Interviewer: The target is a GFA family protein from Hyphomicrobiales, possibly just one domain of it, and the binder is an antibody Fv.

Target: MADERVKSGQCLCGAVKLSASGPFREVIACHCKQCRRWTGYYWGATSVYCDNLSIDEGEEQIAWYQSSDVARRAFCRCCGSSLFYHRSDQAEDAEHTISISPGLFDDPSGFRHGSQIHCEDAGDYYDLPDYGAPRGFAPE

Starting design: VH: QVQLQQSGAELVRPGTSVKISCKASGYSFTFGMMGWVKQRPGHGLEWIGDIFALSGKINYNEKFKGKATLTADTSSSTAYMQLSSLTSEDSAVYFCATKVNGQFYWGQGTTLTVSS VL: DIQMTQSSSSFSVSLGDRTTITCKASEDIKDRLAWFQQKPGNAPRLLISGATTLGTGVPSRFSGSGSGKDYTLSITSLQTEDVATYYCQQYYSAVITFGGGTKLEIK

Where is the site?

Designer: It spans several target strands, adjoining loops and a helix residue. All structures here are computed, and each substitution's effect is inferred from how a prediction rates the interface, not measured. Numbering is sequential along each chain; binder residues carry VH or VL, and unlabelled ones are the target's.

Interviewer: What happens with VH L54A and VL Y92V?

Designer: A large predicted loss, with no reliable placement on the target. In CDR-H2, VH L54 originally rests against W64, R72 and H86, whereas VL Y92 only grazes D93 and A94. Alanine probably leaves a gap, though the two effects can't be separated. The start remains the working design.

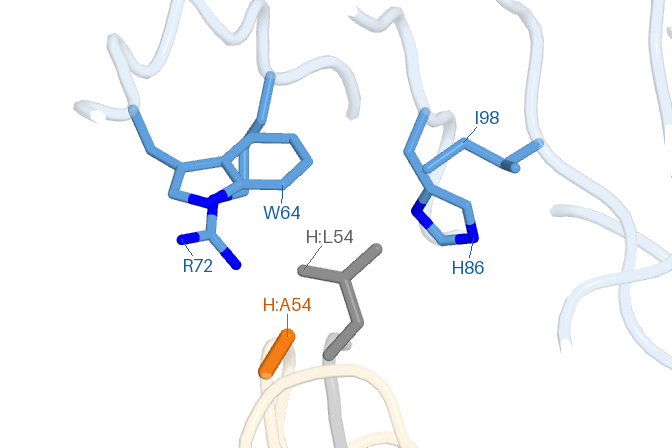
VH L54A overlaid on the earlier pose, with the old side chain gray, the new orange, and target W64, R72, H86 and I98 blue. Each close-up shows one of several predicted models, with close polar atoms joined by dashes; a bond that most other predictions lack is treated as absent in the text.

Interviewer: And VH F31G with VL Y91R?

Designer: That variant ranks far lower, and its pose is uncertain. VH F31 in CDR-H1 nestles among L53, I55, W64, F84 and I98, a hydrophobic patch glycine cannot fill. VL Y91 only skims A94 and E95, so the missing phenylalanine ring is the likelier cause.

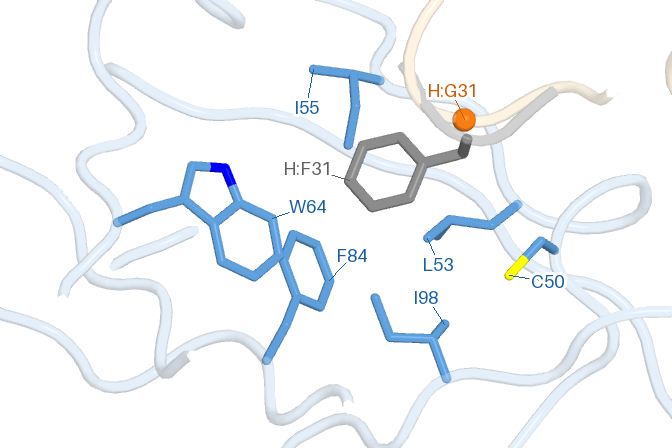
VH F31G overlaid on the earlier pose, with target L53, I55, W64 and F84.

Interviewer: What about VH T30G and VL A94L?

Designer: The modelled interface deteriorates sharply, leaving no trustworthy arrangement. VH T30 hydrogen-bonds to E59, and glycine lacks its hydroxyl. VL A94 in CDR-L3 lies against E92, bonded backbone to backbone, where leucine may be too bulky.

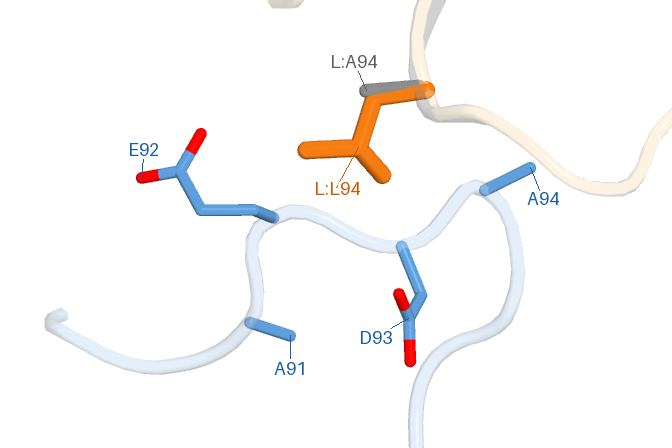
VL A94L overlaid on the earlier pose, with target A91 through A94.

Interviewer: How do VH N101H and VL R32L fare?

Designer: They are predicted to be very damaging, and the docking is unresolved. Leucine cannot keep the salt bridge from VL R32 in CDR-L1 to E95. VH N101 in CDR-H3 shares a backbone hydrogen bond with D51, which a histidine ring might disturb.

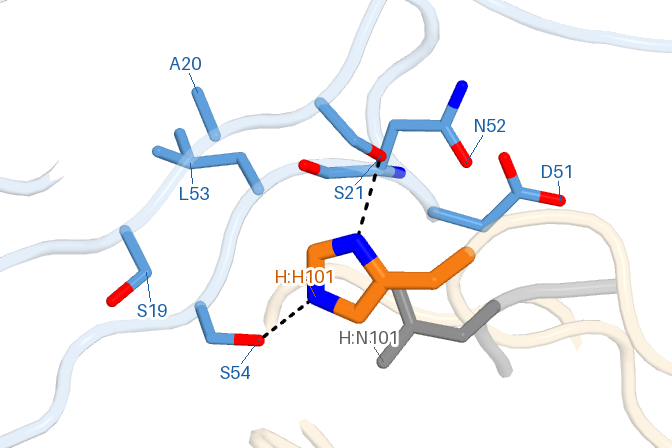
VH N101H with target S21, D51 and N52.

Interviewer: Suppose VH F52Y comes with VH N101Y?

Designer: The pair ranks far lower, without a dependable pose. VH F52 in CDR-H2 sits against C50, H86 and H96, where an added hydroxyl may lack room or a partner. The other tyrosine could crowd the backbone pairing with D51.

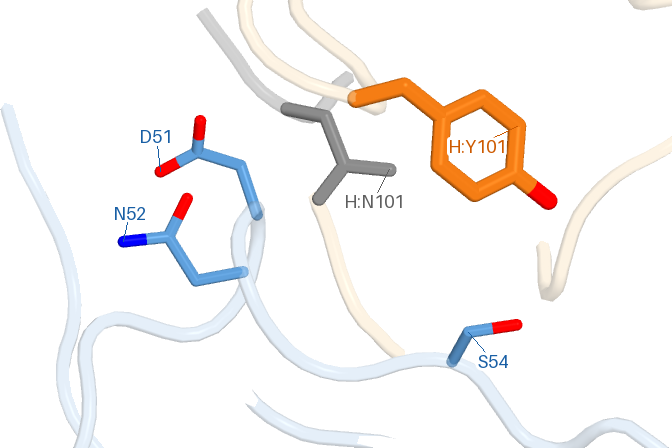
VH N101Y overlaid on the earlier pose, with target D51, N52 and S54.

Interviewer: What does VH S55D do?

Designer: It gives a predicted gain and enters the working design. Serine at this CDR-H2 position brushes H86 and S88; aspartate also approaches R72. Its negative charge plausibly suits that arginine, although no salt bridge appears. Elsewhere, VH K99 settles against D51 and VH N101 hydrogen-bonds to S21, while VH F52 loses contact with H96.

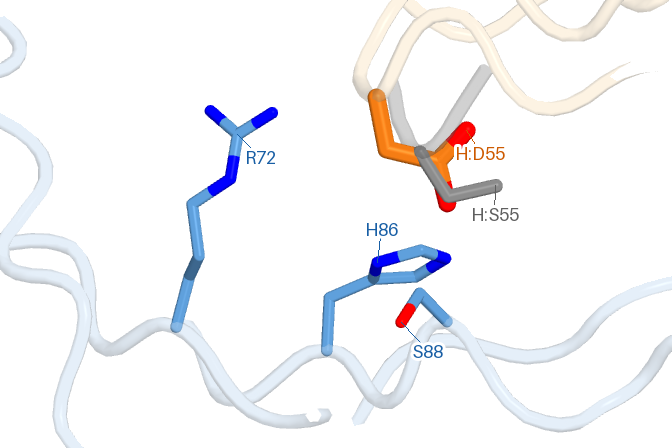
VH S55D with target R72, H86 and S88.

Interviewer: And VH F31W with VH D55L?

Designer: These are predicted to destabilize the complex greatly, and no clear placement emerges. Tryptophan may be too large for phenylalanine's space among L53, I55 and W64, while leucine removes the negative charge near R72.

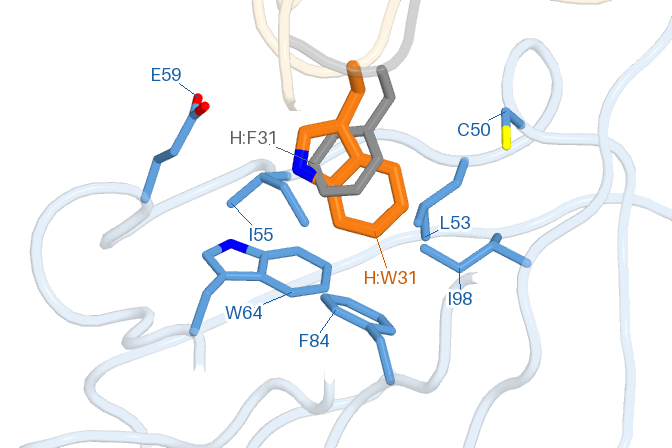
VH F31W overlaid on the earlier pose, with target L53, I55, W64 and F84.

Interviewer: What follows from VH S28L and VL A94W?

Designer: A large predicted loss. In CDR-H1, leucine touches I55 and E59 but gives up serine's hydrogen bond to the I55 backbone. Tryptophan spreads over target A91, D93, A94 and H96, losing the backbone bond to E92. VH N101 also loses its bond to S21. The added surface, even with a new salt bridge from VL R32 to D93, apparently cannot compensate.

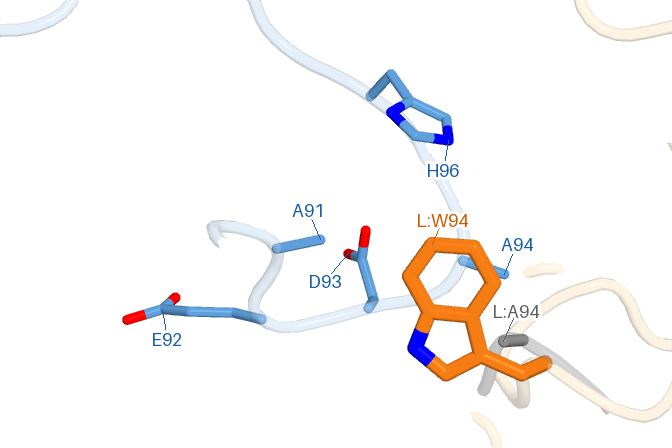
VL A94W with target A91 through A94 and H96.

Interviewer: How about VH S28D and VH N59A?

Designer: The variant ranks far lower and cannot be placed reliably. VH S28 bonds to the I55 backbone, and aspartate there might be repelled by nearby E59. VH N59 has only glancing contact with A91, but its loss could contribute.

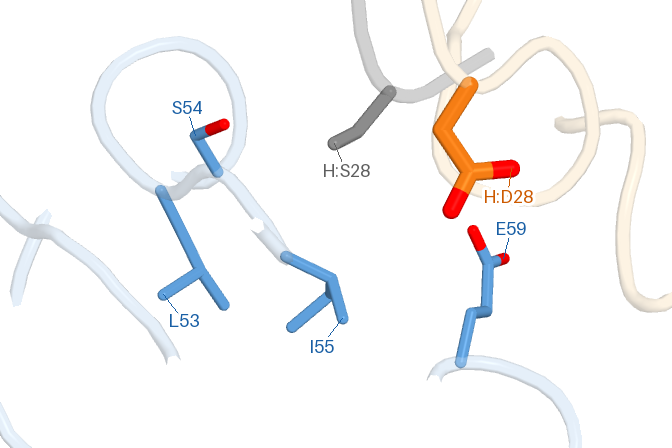
VH S28D overlaid on the earlier pose, with target I55 and E59.

Interviewer: And VH S28T with VH G102N?

Designer: The modelled interface improves, and both are kept. Threonine retains the bond to the I55 backbone and adds side-chain contact with that residue, presumably through its methyl group. In CDR-H3, VH N102 loses glycine's backbone bond to D51 and merely brushes N52. VH F31 gains contact with C50, and VH K99 with E95. Neither substitution is isolated, so the credit stays shared.

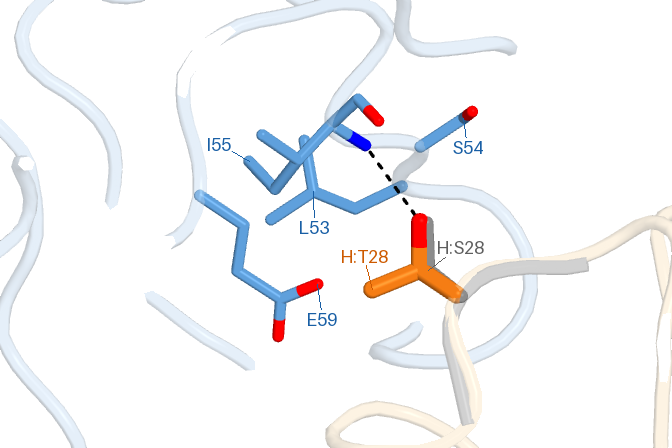
VH S28T with target L53, S54, I55 and E59.

Interviewer: What about VH M33K and VL S93F?

Designer: Together they are predicted to be advantageous, and join the working design. Lysine in CDR-H1 lies along H96 as methionine does, and adds a hydrogen bond to the backbone of target A94. A long chain with a polar tip seems to suit this spot. VL F93, like serine, only skims E92 and A94, so its role is unclear. The gain comes despite VH F31 losing contact with C50 and I98, and VH F52 with H86.

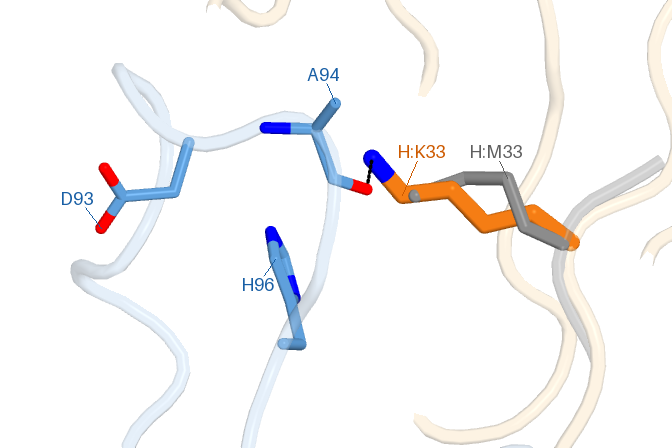
VH M33K with target D93, A94 and H96.

Interviewer: Where do VH L54R and VH N101Q rank?

Designer: Far lower. Arginine still meets W64, but loses leucine's H86 contact and the backbone bond to R72, whose positive charge probably repels it. Glutamine preserves the backbone pairing with D51 but drops the bonds to S21 and N52, perhaps because it is too long.

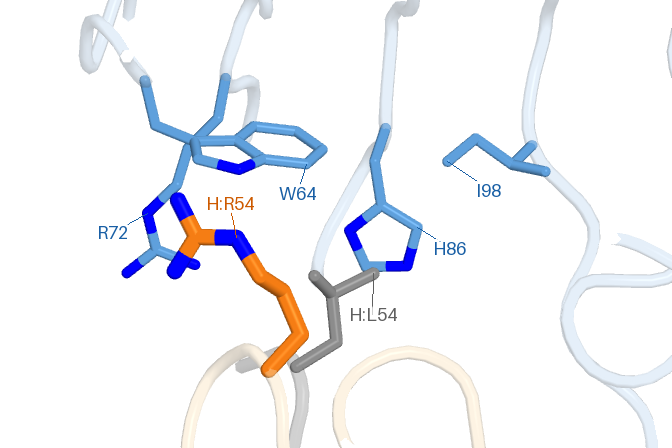
VH L54R with target W64, R72 and H86.

Interviewer: And VH K33T with VH L54P?

Designer: The predicted loss is large, with no credible pose. Threonine is probably too short to reach target A94 and H96 as lysine does. Proline constrains the backbone that bonds to R72, and offers less surface to W64 and H86.

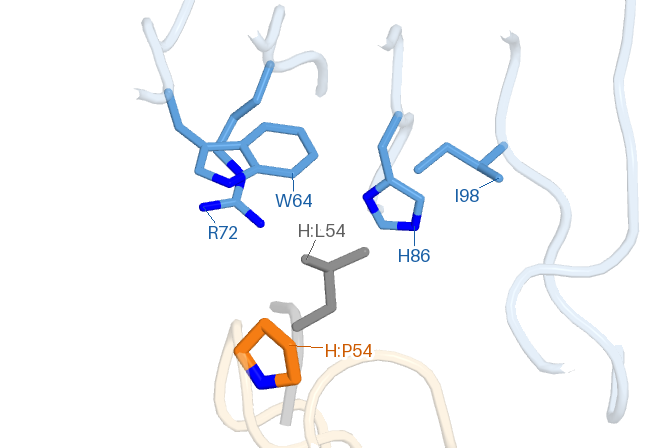
VH L54P overlaid on the earlier pose, with target W64, R72 and H86.

Interviewer: What happens with VH D55F and VL R32K?

Designer: That variant ranks lower. Phenylalanine leans on R72 and H86, where aspartate meets H86 and S88. Lysine keeps arginine's salt bridge to E95 and hydrogen-bonds to Y49 instead of resting against it. The cost may lie in the missing negative charge, or in VH K33 losing H96 and VH L54 losing H86.

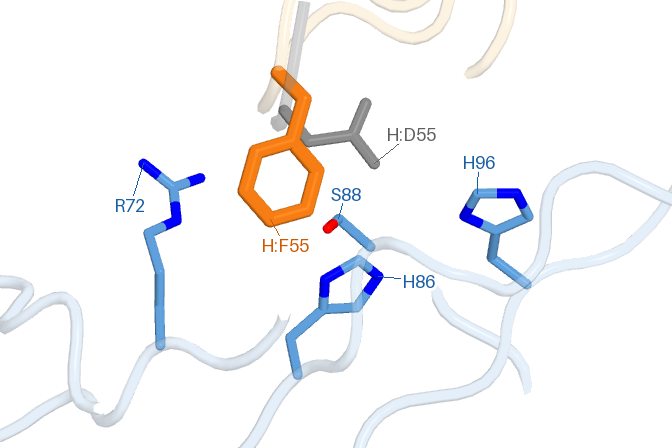
VH D55F with target R72, H86, S88 and H96.

Interviewer: How do VH F52L and VH N101I fare?

Designer: The modelled interface deteriorates greatly, and the binder shifts. Leucine keeps C50 but loses the ring's contact with H96. Isoleucine retains the D51 backbone pairing and touches A20, N52, L53 and S54, but forfeits the bonds to S21 and N52. VH K33 trades target A94 and H96 for a salt bridge to E95. The new contacts seem poor replacements.

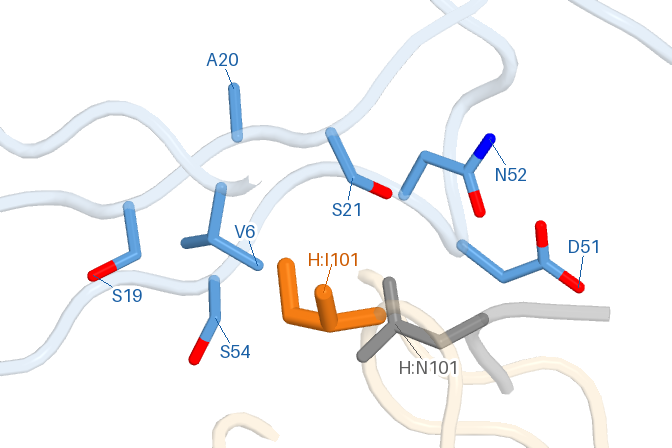
VH N101I with target A20, S21, D51, N52 and S54.

Interviewer: And VH K33M with VH K57N?

Designer: They are predicted to be severely damaging, and the binder moves. Methionine abandons lysine's partners, target A94 and H96, and grazes S115 and G136. VH K57 only brushes S88, while its replacement meets H118. Earlier designs hold the site with methionine, so the CDR-H2 substitution may matter, but the contacts don't explain so large a loss.

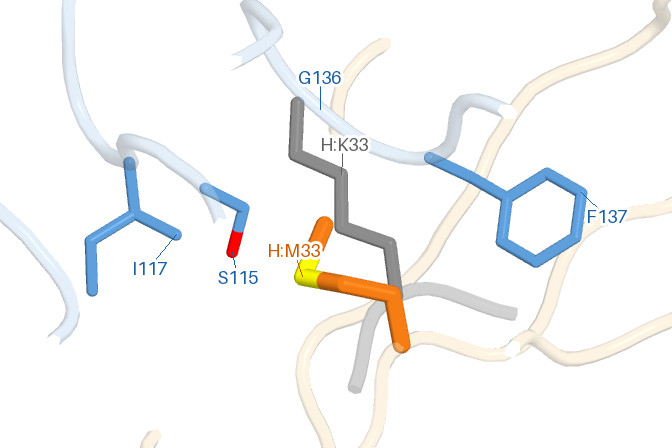
VH K33M, with the old binder overlaid on the new pose, beside target S115, I117, G136 and F137.

Interviewer: Which design is best overall?

Designer: The one carrying VH S28T, VH M33K, VH S55D, VH G102N and VL S93F. It ranks far higher than the start, with a confidently predicted interface.

Its sequence: VH: QVQLQQSGAELVRPGTSVKISCKASGYTFTFGKMGWVKQRPGHGLEWIGDIFALDGKINYNEKFKGKATLTADTSSSTAYMQLSSLTSEDSAVYFCATKVNNQFYWGQGTTLTVSS VL: DIQMTQSSSSFSVSLGDRTTITCKASEDIKDRLAWFQQKPGNAPRLLISGATTLGTGVPSRFSGSGSGKDYTLSITSLQTEDVATYYCQQYYFAVITFGGGTKLEIK

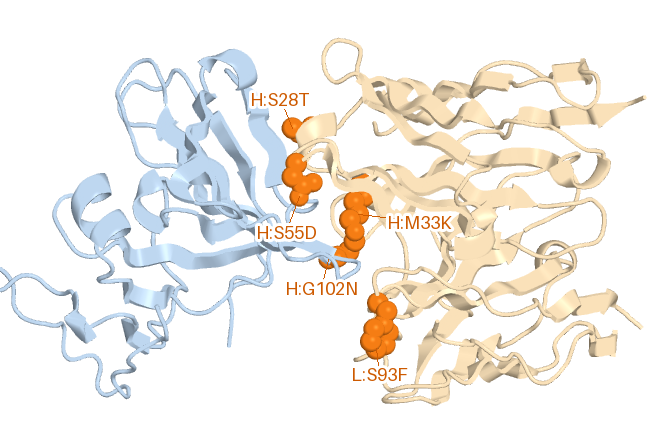
The whole final complex, target pale blue and binder pale orange, with side chains that differ from the start as orange spheres.

Interviewer: So what does this target want from a binder?

Designer: The predictions favor a closely fitted hydrophobic centre: VH F31 among L53, I55, W64 and F84, VH L54 against W64 and H86, and VH F52 against C50 and H96.

Around it, they favor hydrogen bonding: small hydroxyl side chains at VH T28 and VH T30 for the I55 backbone and E59, a long donor at VH K33 for target A94, and VH N101 for S21, D51 and N52. A small VL A94 appears to let the backbone pair with E92. Favored charges complement the target, with VH K99 facing D51 and E95, VL R32 facing E95, and VH D55 on the R72 side.

They argue against resizing the central side chains, placing like charges near R72 or E59, and trading hydrogen bonds for bulk. Only VH S55D appears on its own, so the other preferences remain inferences from paired substitutions and modelled contacts.